The target is ferrous iron transport protein A from an Omnitrophica bacterium: MRFRFRGNPVKNTCDNILPLAKLKVGQKGVVAYLQTANRQRLQKIMAMGILPGKTITLLQKFPSYVFQVGLSQFAVDRELAEAIILQDVDRIN

The starting binder is an antibody Fv: VH: QVQLKQSGPGLVQPSQSLSITCTVSGFSLSDYSVHWVRQSPGKGLEWLGVITKLGIKDYNTPFTSRLSINKDNSKSQVFFKMNSLQSNDTAIYYCARQGTNDDVALAYWGQGTLVTVSA VL: DILLTQSPVILSVSPGERVSFSCRASQSVDDNLHWYQQRTNGSPRLLIKYATESVSGIPSRFSGSGSGTDFTLSINSVESEDIADYYCQQLYSSQSTFGAGTKLELK

Predicted complex (target, then binder):
């Protein structure tokens, strides 16, 4: 926890790191890590092939989150989309 | 310019089916989702369902058994069909397009189709 | 379903006055709350998206505020063309809902 010190702003979160649920439609990101304490949810995400290093493209946000990983498309709810944390998001768009 | 133009069936007898065609122009149905909303004196505005740009459909739960939304991208048409109409289904029915990219808000609306179910 | 409660049912104001419309959600919808205007015999018209974001072609006198469960639409100087019904909608849930509306009248 360091305080923001010497006047530097504790600024906006890094644009590179966002949950899948917070991407804009059409954005790509690389899976950084999975954020959930629920073991069943973790296993489900991993079984879908959603592992660190994979590139994800978000295709739809309503009524469900639809995204592409390689040649596969998946539709998930908000809770699962919030558990997938991406990096390198702004680099493409 | 973006336009959604609706057909007008008008009067429907009880237990019969309603069909409305929403013909769109100024955009492609492969790029934008289209929603259906109705407005009645008893219940106000009610969201009925959506067909997404990807062809995925979702319906408001009470209507799931009797509502079908389809589209033909090449004809720029969205088709709304609801079965087993009763008098409380009397309403103005609208098709509406989502905004661009991240926007789920309903940015463009059809002119509405008044549907009266006779008693 | 997420219930949206709009208040008051009717607002009566004089031209040039500031007016505010309330929409309360039964549970958090984050910022996924949108405002529509409907004039007599017209279709709904999107005024404010995502609680606070302006919409192209909408006069700057319209603004929105709030997040979570409490939302406000404001007109900073009411004009006669603003006579209409005003509705909020949440698209946070896949089961989207609208409020019952607030009618704006001029004295």
């Amino acid at each position: 926890m360091r305080f923001r010190f010497r006047g530097n702003p504790v600024k906006n979160t890094c644009d590179n790191i966002l949950p899948l649920a917070k991407l804009k439609v059409g954005q790509k990101g690389v899976v950084a890590y999975l954020q959930t304490a629920n073991r069943q949810r973790l296993q489900k995400i991993m079984a879908m092939g959603i592992l660190p290093g994979k590139t994800i493209t978000l295709l739809q946000k309503f009524p469900s989150y639809v995204f592409q990983v390689g040649l596969s498309q998946f539709a998930v709810d908000r809770e699962l989309a919030e558990a997938i944390i991406l990096q390198d998001v702004d680099r493409i768009n | 310019q973006v336009q959604l133009k609706q057909s007008g069936p008008g009067l429907v007898q009880p237990s019969q089916s309603l069909s409305i065609t929403c013909t769109v122009s100024g955009f492609s149905l492969s790029d934008y989702s289209v929603h259906w909303v109705r407005q009645s004196p008893g219940k106000g505005l009610e969201w009925l369902g959506v067909i997404t740009k990807l062809g995925i459909k979702d319906y408001n739960t009470p209507f799931t058994s009797r509502l079908s939304i389809n589209k033909d991208n090449s004809k720029s048409q969205v088709f709304f069909k609801m079965n087993s109409l009763q008098s409380n289904d009397t309403a103005i029915y609208y098709c509406a397009r989502q905004g661009t990219n991240d926007d789920v808000a309903l940015a463009y609306w059809g002119q509405g189709t008044l549907v009266t179910v006779s008693a | 379903d997420i219930l949206l409660t709009q208040s008051p049912v009717i607002l009566s104001v004089s031209p040039g006055e500031r007016v505010s419309f309330s929409c309360r959600a039964s549970q958090s919808v984050d910022d996924n709350l949108h405002w529509y205007q409907q004039r007599t015999n017209g279709s709904p018209r999107l005024l404010i998206k995502y609680a606070t974001e302006s919409v192209s072609g909408i006069p700057s006198r319209f603004s929105g505020s709030g997040s979570g469960t409490d939302f406000t639409l404001s007109i900073n100087s009411v004009e006669s063309e603003d006579i209409a019904d005003y509705y909020c909608q949440q698209l946070y849930s896949s089961q989207s809902t609208f409020g019952a509306g607030t009618k704006l009248e001029l004295k």

The site centres on a target loop running from Lys61 to Ser64. Heavy-chain His35, Trp47 and Val104 and light-chain Leu91 gather around target Phe62, while heavy-chain Val50 and Asp58 and light-chain Ser94 meet target Pro63. Around this core, CDR-H2 lies against the target's strand residues Gln60 and Val66, CDR-H3 reaches its Lys24 and Val25, and CDR-L3 meets its helical Arg78.

Numbering is sequential along each chain. All structures and binding outcomes here are computed from models, and none is measured. Each mutant is made from the best design so far, called the working design, and compared with it.

## Mutant 1: heavy-chain 52 and 100

Heavy-chain Thr52 changes to Ser and heavy-chain Thr100 to Ser. Thr52 rests against target Gln60 and hydrogen-bonds to it, while Thr100 has no lasting target contact.

Under these substitutions, predicted binding is better, and both enter the working design. Ser52 keeps the hydrogen bond without the packing, and heavy-chain Val50 now reaches target Phe62. Removing a methyl group may let CDR-H2 settle closer, though neither substitution is tested alone.

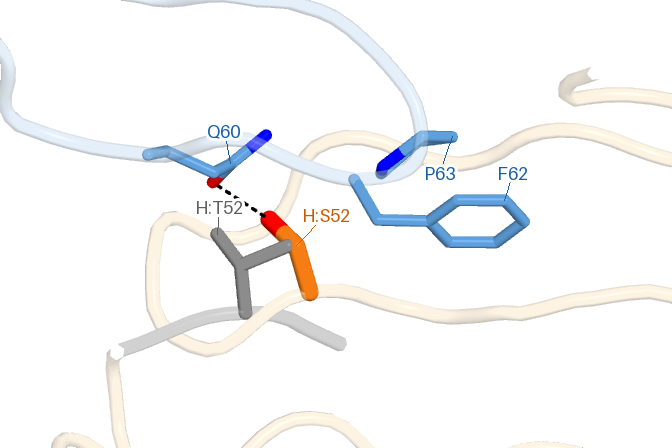
Heavy-chain Thr52 to Ser, with the old side chain in gray, the new one in orange, and target Gln60, Phe62 and Pro63 in blue. Each close-up shows one of several predicted models, with close polar atoms joined by dashes; the text goes by what most predictions agree on, which may be fewer bonds.

## Mutant 2: heavy-chain 98, light-chain 93

The substitutions are heavy-chain Gln98 to Leu in CDR-H3 and light-chain Ser93 to Tyr in CDR-L3. Both old residues graze target Phe62.

The pair is predicted to impair binding severely and is dropped. The complex cannot be modelled reliably, so there are no new contacts to read. Lost polarity or added bulk at the edge of the core could be responsible.

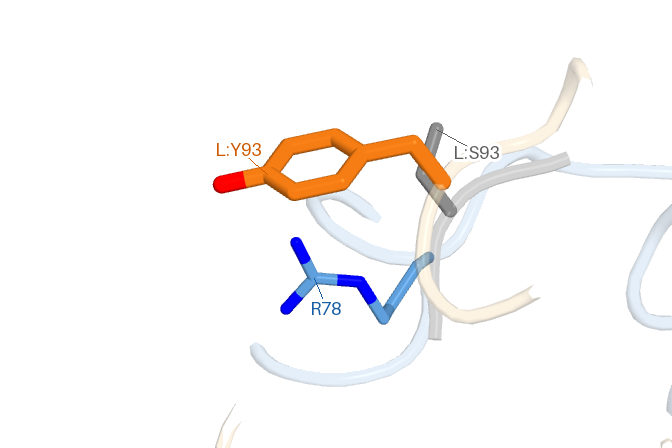
Light-chain Ser93 to Tyr, shown with target Arg78.

## Mutant 3: heavy-chain 101, light-chain 91

Heavy-chain Asn101 changes to Ser and light-chain Leu91 to Arg. Asn101 lies against target Val25, and Leu91 against target Phe62.

After these changes, the binder is expected to lose much of its affinity, so the working design stands. No dependable pose emerges. Burying a charge beside a phenyl ring is a plausible cause, although the serine may contribute.

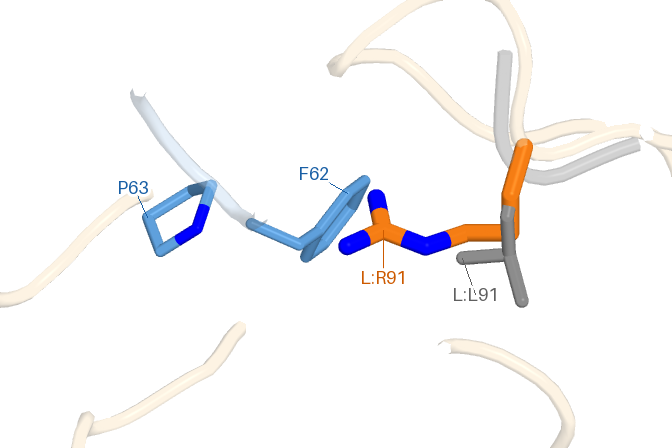
Light-chain Leu91 to Arg, with the mutant laid onto the earlier design's pose beside target Phe62 and Pro63.

## Mutant 4: heavy-chain 107

Heavy-chain Ala107 to Gly alters a CDR-H3 residue that has no steady contact with the target.

This mutant gives a predicted loss of affinity and is set aside. Glycine makes no steady contact either, so the contacts do not explain the result. Its freer backbone may make the loop's binding shape harder to hold.

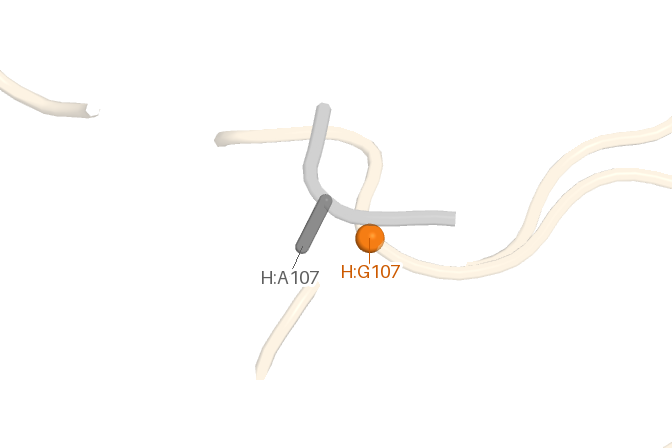
Heavy-chain Ala107 to Gly, with no target residue near enough to draw.

## Mutant 5: heavy-chain 102, light-chain 94

Heavy-chain Asp102 changes to Phe and light-chain Ser94 to Met. Asp102 sits against target Lys24 and Val25 and hydrogen-bonds to the latter's backbone. Ser94 touches target Pro63.

Within the binder, these changes sharply decrease predicted affinity, and neither is kept. The bound arrangement is uncertain. Phenylalanine cannot supply the aspartate's side-chain hydrogen bond, and methionine may crowd the proline, so either could be at fault.

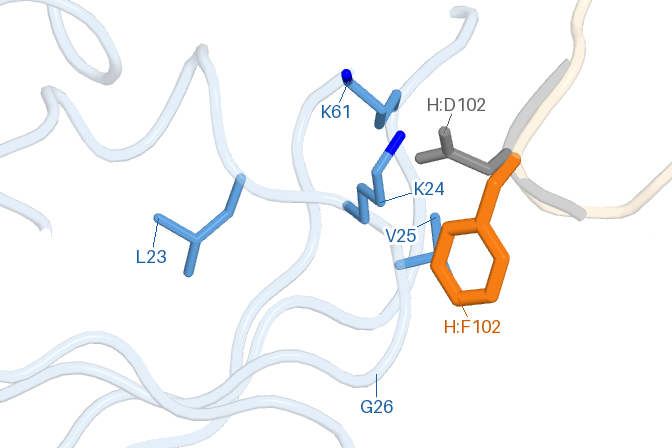
Heavy-chain Asp102 to Phe, with the mutant laid onto the earlier design's pose near target Lys24, Val25 and Lys61.

## Mutant 6: heavy-chain 54 and 101

This mutant combines heavy-chain Leu54 to Arg with heavy-chain Asn101 to Lys. Leu54, in CDR-H2, covers target Gln60 and Val66, and Asn101 contacts target Val25.

Under this pair, modelled binding is worse, and the working design is unchanged. Arg54 lies along target Leu59 and Val66 and hydrogen-bonds to target Gln73. However, Lys101 only brushes target Val25, and heavy-chain Ser52 loses its bond to target Gln60. These losses may outweigh the new contacts.

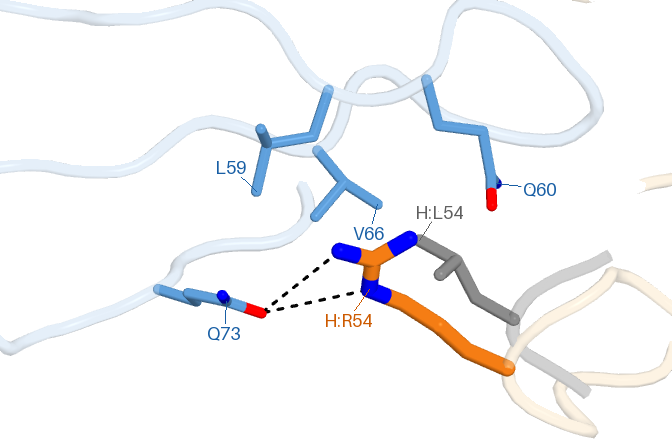
Heavy-chain Leu54 to Arg, shown with target Leu59, Gln60, Val66 and Gln73.

## Mutant 7: light-chain 32

Light-chain Asn32 to Asp alters a CDR-L1 residue in faint contact with target Arg78.

The substitution is predicted to improve binding and joins the working design. Asp32 forms a salt bridge with that arginine. Because aspartate has nearly the shape of asparagine, the gain most likely comes from the complementary charge.

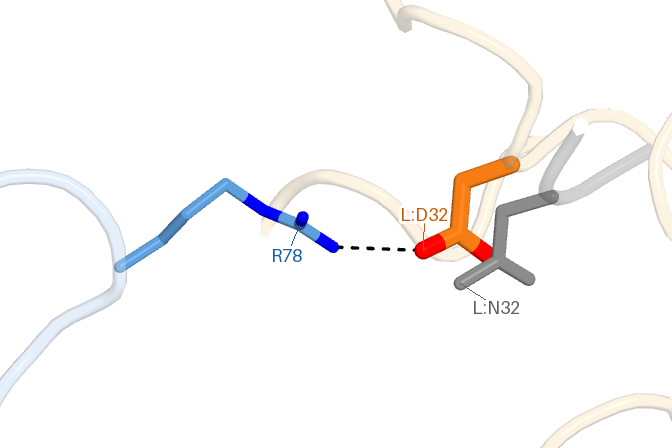
Light-chain Asn32 to Asp beside target Arg78.

## Mutant 8: heavy-chain 54, light-chain 32

Heavy-chain Leu54 changes to Tyr and light-chain Asp32 to Ser. Leu54 rests on target Gln60 and Val66, and Asp32 pairs with target Arg78.

After these substitutions, the binder shows a computed loss of affinity, and both are discarded. Tyr54 adds contact with target Leu59, but Ser32 loses hold of the arginine and heavy-chain Val50 slips off target Phe62. The missing salt bridge is a likely cause and could mask any benefit from the ring.

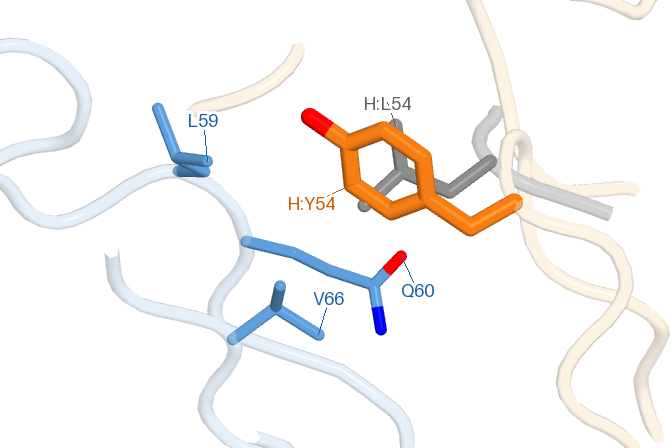
Heavy-chain Leu54 to Tyr, shown with target Leu59, Gln60 and Val66.

## Mutant 9: heavy-chain 58 and 101

The substitutions are heavy-chain Asp58 to Ala and heavy-chain Asn101 to Ala. The old residues touch target Pro63 and Val25, respectively.

This mutant gives a predicted gain in affinity and becomes the working design. Ala58 still meets the proline, while Ala101 hardly reaches the valine. Heavy-chain Asp102 stops packing against target Val25, but its backbone gains a hydrogen bond to target Lys61. Light-chain Asp30 also forms a salt bridge with target Lys22. A methyl group may suit the nonpolar proline better than a carboxylate does, though the credit cannot be divided between the alanines.

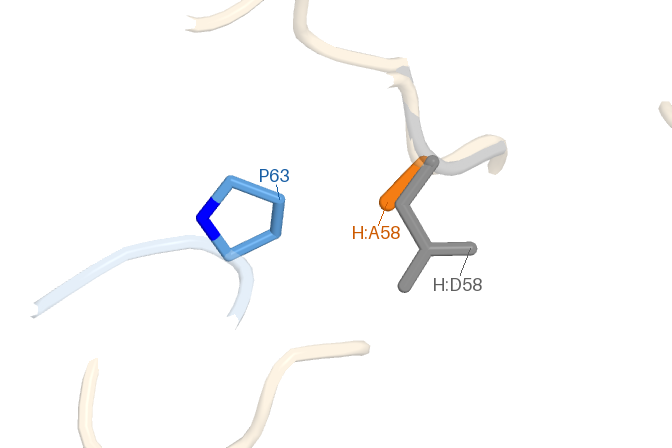
Heavy-chain Asp58 to Ala beside target Pro63.

## Mutant 10: light-chain 93

Light-chain Ser93 to Lys lengthens and charges a side chain that skims target Phe62.

Within the binder, this change leaves predicted affinity about the same, and serine stays. Lys93 only brushes target Phe62 and Glu79, and heavy-chain Val104 makes firmer contact with target Phe62. The lysine forms no salt bridge and may point mostly into solvent.

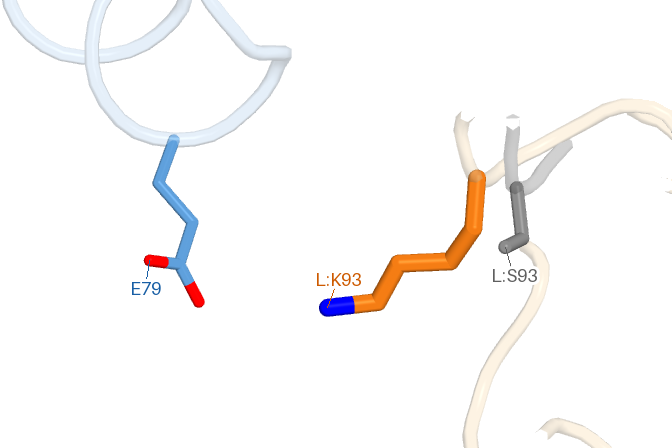
Light-chain Ser93 to Lys, shown with target Glu79.

## Mutant 11: heavy-chain 54

Heavy-chain Leu54 to Ala shortens the side chain covering target Gln60 and Val66.

Under this substitution, predicted binding is worse, so it is not adopted. Ala54 scarcely reaches the glutamine and loses the valine, although heavy-chain Val104 again settles against target Phe62. This single change suggests that the target's strand surface needs a larger side chain to cover it.

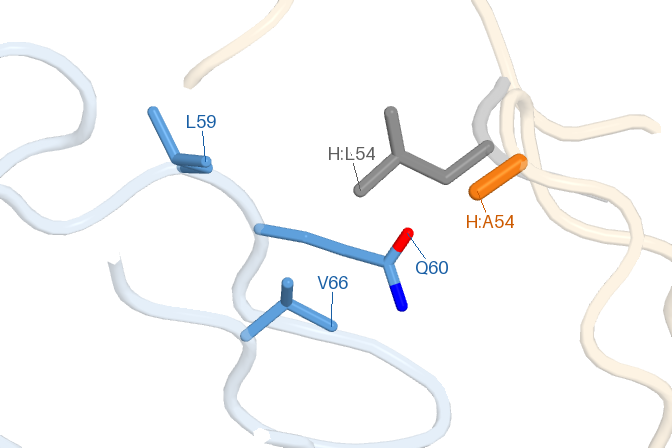
Heavy-chain Leu54 to Ala, shown with target Leu59, Gln60 and Val66.

## Mutant 12: light-chain 93

Light-chain Ser93 to Thr adds a methyl group to a residue at the fringe of target Phe62.

The substitution is expected to make little difference to binding, and the working design keeps serine. Thr93 has the same glancing contact. Together with the lysine result, this suggests that the side chain here contributes little.

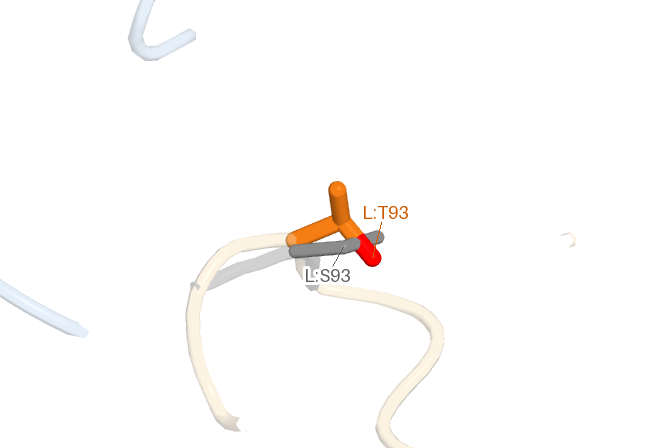
Light-chain Ser93 to Thr, with no target residue near enough to draw.

## Mutant 13: heavy-chain 52

Heavy-chain Ser52 to Asn replaces the hydroxyl that hydrogen-bonds to target Gln60 with an amide.

After this change, the binder shows a large predicted loss of affinity, and serine is retained. No trustworthy pose is available to show why. Serine and threonine both make the bond with a short hydroxyl side chain, so the longer amide may not fit.

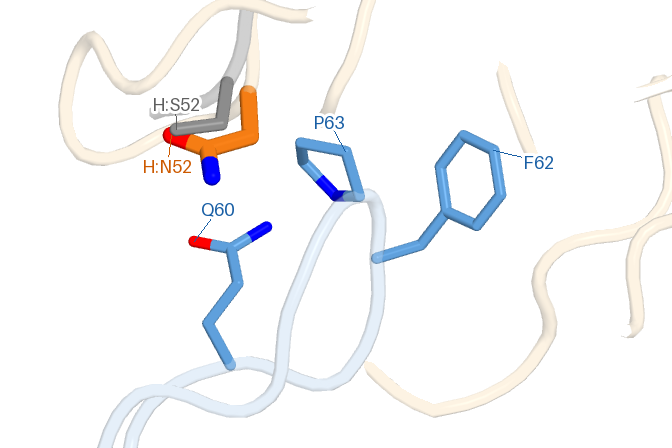
Heavy-chain Ser52 to Asn, shown with target Gln60, Phe62 and Pro63.

## Mutant 14: heavy-chain 33

Heavy-chain Ser33 to Asp alters a CDR-H1 residue that lightly touches target Phe62.

This mutant gives a predicted drop in affinity and is not kept. Asp33 touches the ring just as lightly, so the contacts offer no explanation. One possibility is the cost of stripping water from a charge near the nonpolar core.

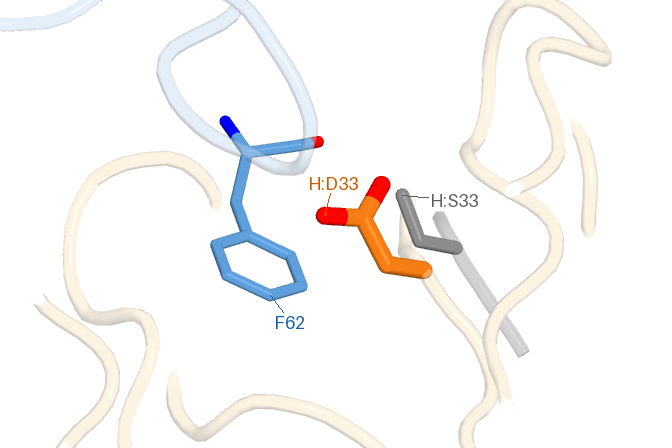
Heavy-chain Ser33 to Asp beside target Phe62.

## Mutant 15: heavy-chain 54

Heavy-chain Leu54 to Phe places a ring where leucine meets target Gln60 and Val66.

Within the binder, this change increases predicted affinity, and it is carried forward. Phe54 keeps those contacts and extends to target Leu59. Heavy-chain Asp102 regains its packing against target Val25, and heavy-chain Val104 rests on target Lys61 and Phe62. The broad ring probably covers the strands more fully. Tyrosine reaches the same residues in mutant 8, which supports blaming that loss on the broken salt bridge.

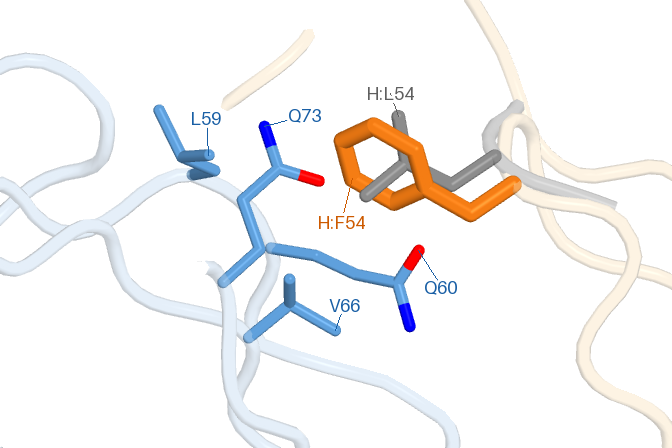
Heavy-chain Leu54 to Phe, shown with target Leu59, Gln60, Val66 and Gln73.

## Mutant 16: heavy-chain 33 and 56

Heavy-chain Ser33 changes to Ile and heavy-chain Ile56 to Trp. Ser33 grazes target Phe62, while Ile56, in CDR-H2, sits loosely over target Gln60, Pro63, Ser64, Val66 and Ala75.

The pair is predicted to impair binding greatly and is rejected. Ile33 presses against target Gln60 and Trp56 against target Val66 and Ala75, but heavy-chain Val104 loses target Lys61. Extra bulk at either position may create local contacts while disturbing the wider fit.

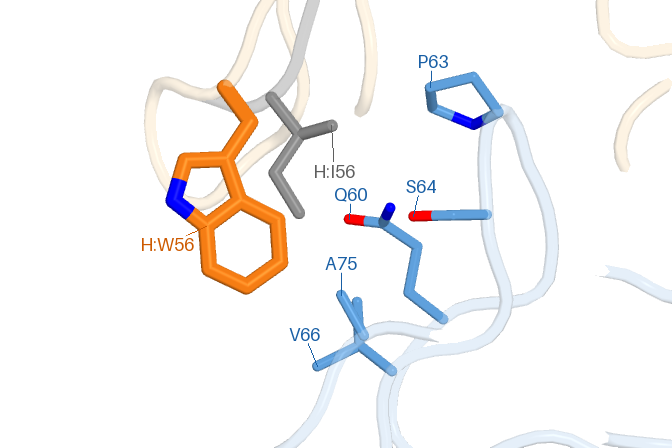
Heavy-chain Ile56 to Trp, shown with target Gln60, Pro63, Ser64, Val66 and Ala75.

## Mutant 17: light-chain 50 and 93

This mutant combines light-chain Tyr50 to Glu, in CDR-L2, with light-chain Ser93 to Ile. The old residues make marginal contact with target Lys61 and Phe62, respectively.

Under these substitutions, computed binding is worse, and the working design stands. Glu50 finds no steady partner, Ile93 remains marginal, and heavy-chain Val104 comes away from target Lys61. The tyrosine may help support CDR-H3, though an effect of the isoleucine cannot be excluded.

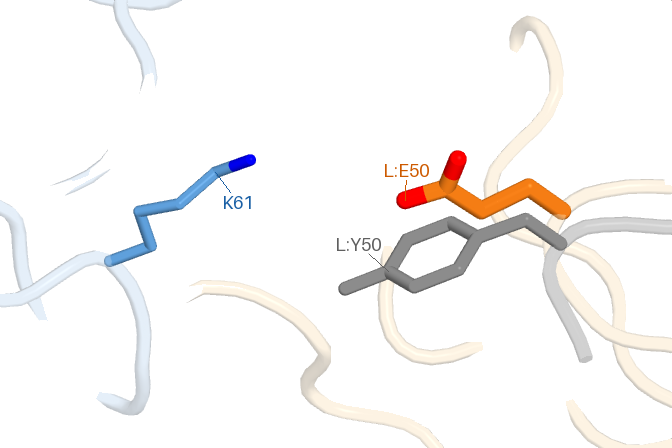
Light-chain Tyr50 to Glu, shown with target Lys61.

## Mutant 18: light-chain 50 and 92

Light-chain Tyr50 changes to Trp and light-chain Tyr92 to Asp. Tyr50 skims target Lys61, while Tyr92 lies against target Arg78 and hydrogen-bonds to it through its own backbone.

Together they are expected to weaken binding severely, and neither is kept. Asp92 trades the tyrosine's contacts for a salt bridge to the arginine, and Trp50 has no lasting target contact. Target Lys61 loses its hydrogen bond and salt bridge with heavy-chain Asp102, as well as its contact with heavy-chain Val104. The new charge pair apparently cannot repay these losses.

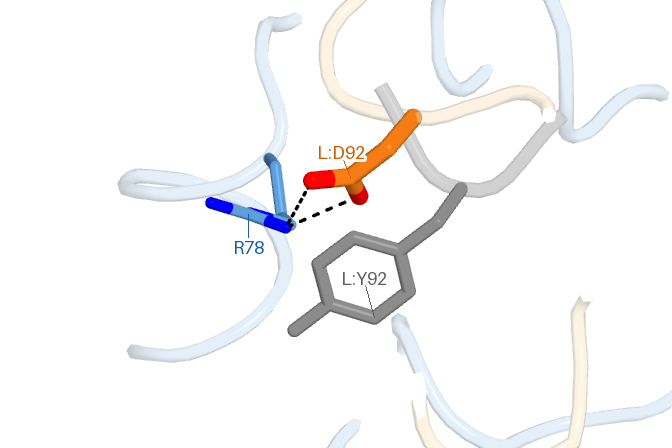
Light-chain Tyr92 to Asp beside target Arg78, with the old binder laid onto the new pose.

## The final design

Mutant 15 is the best overall, with a confidently modelled interface and predicted binding far better than at the start. It carries heavy-chain Thr52 to Ser, Leu54 to Phe, Asp58 to Ala, Thr100 to Ser and Asn101 to Ala, plus light-chain Asn32 to Asp.

Its sequence is: VH: QVQLKQSGPGLVQPSQSLSITCTVSGFSLSDYSVHWVRQSPGKGLEWLGVISKFGIKAYNTPFTSRLSINKDNSKSQVFFKMNSLQSNDTAIYYCARQGSADDVALAYWGQGTLVTVSA VL: DILLTQSPVILSVSPGERVSFSCRASQSVDDDLHWYQQRTNGSPRLLIKYATESVSGIPSRFSGSGSGTDFTLSINSVESEDIADYYCQQLYSSQSTFGAGTKLELK

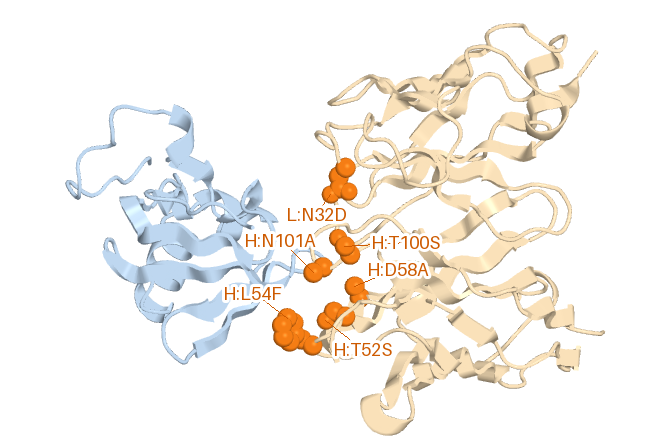
The whole final complex, with the target in pale blue, the binder in pale orange and side chains that differ from the start as orange spheres.

## What this target wants

The predictions favor a snug, largely nonpolar pocket for target Phe62 and Pro63, built from heavy-chain His35, Trp47, Val50, Ala58 and Val104 and light-chain Leu91 and Ser94. Beside it, they favor a small hydroxyl side chain at heavy-chain 52 to bond with target Gln60, and a broad hydrophobic one at heavy-chain 54 to cover target Leu59, Gln60 and Val66.

At the basic rim, they favor well-placed acids: light-chain Asp32 for target Arg78, light-chain Asp30 for target Lys22, and heavy-chain Asp102 for target Lys61 and the backbone of target Val25. Only the first is tested in isolation.

The predictions argue against Asp33, Asn52, Ala54 and Gly107 in the heavy chain. Paired substitutions give less certain warnings against added bulk at heavy-chain 33 and 56, a charge at light-chain 91, and replacing heavy-chain Gln98 or Asp102 or light-chain Tyr50 or Tyr92. New contacts tend to be favored when the existing hold on target Gln60, Lys61, Phe62 and Arg78 survives.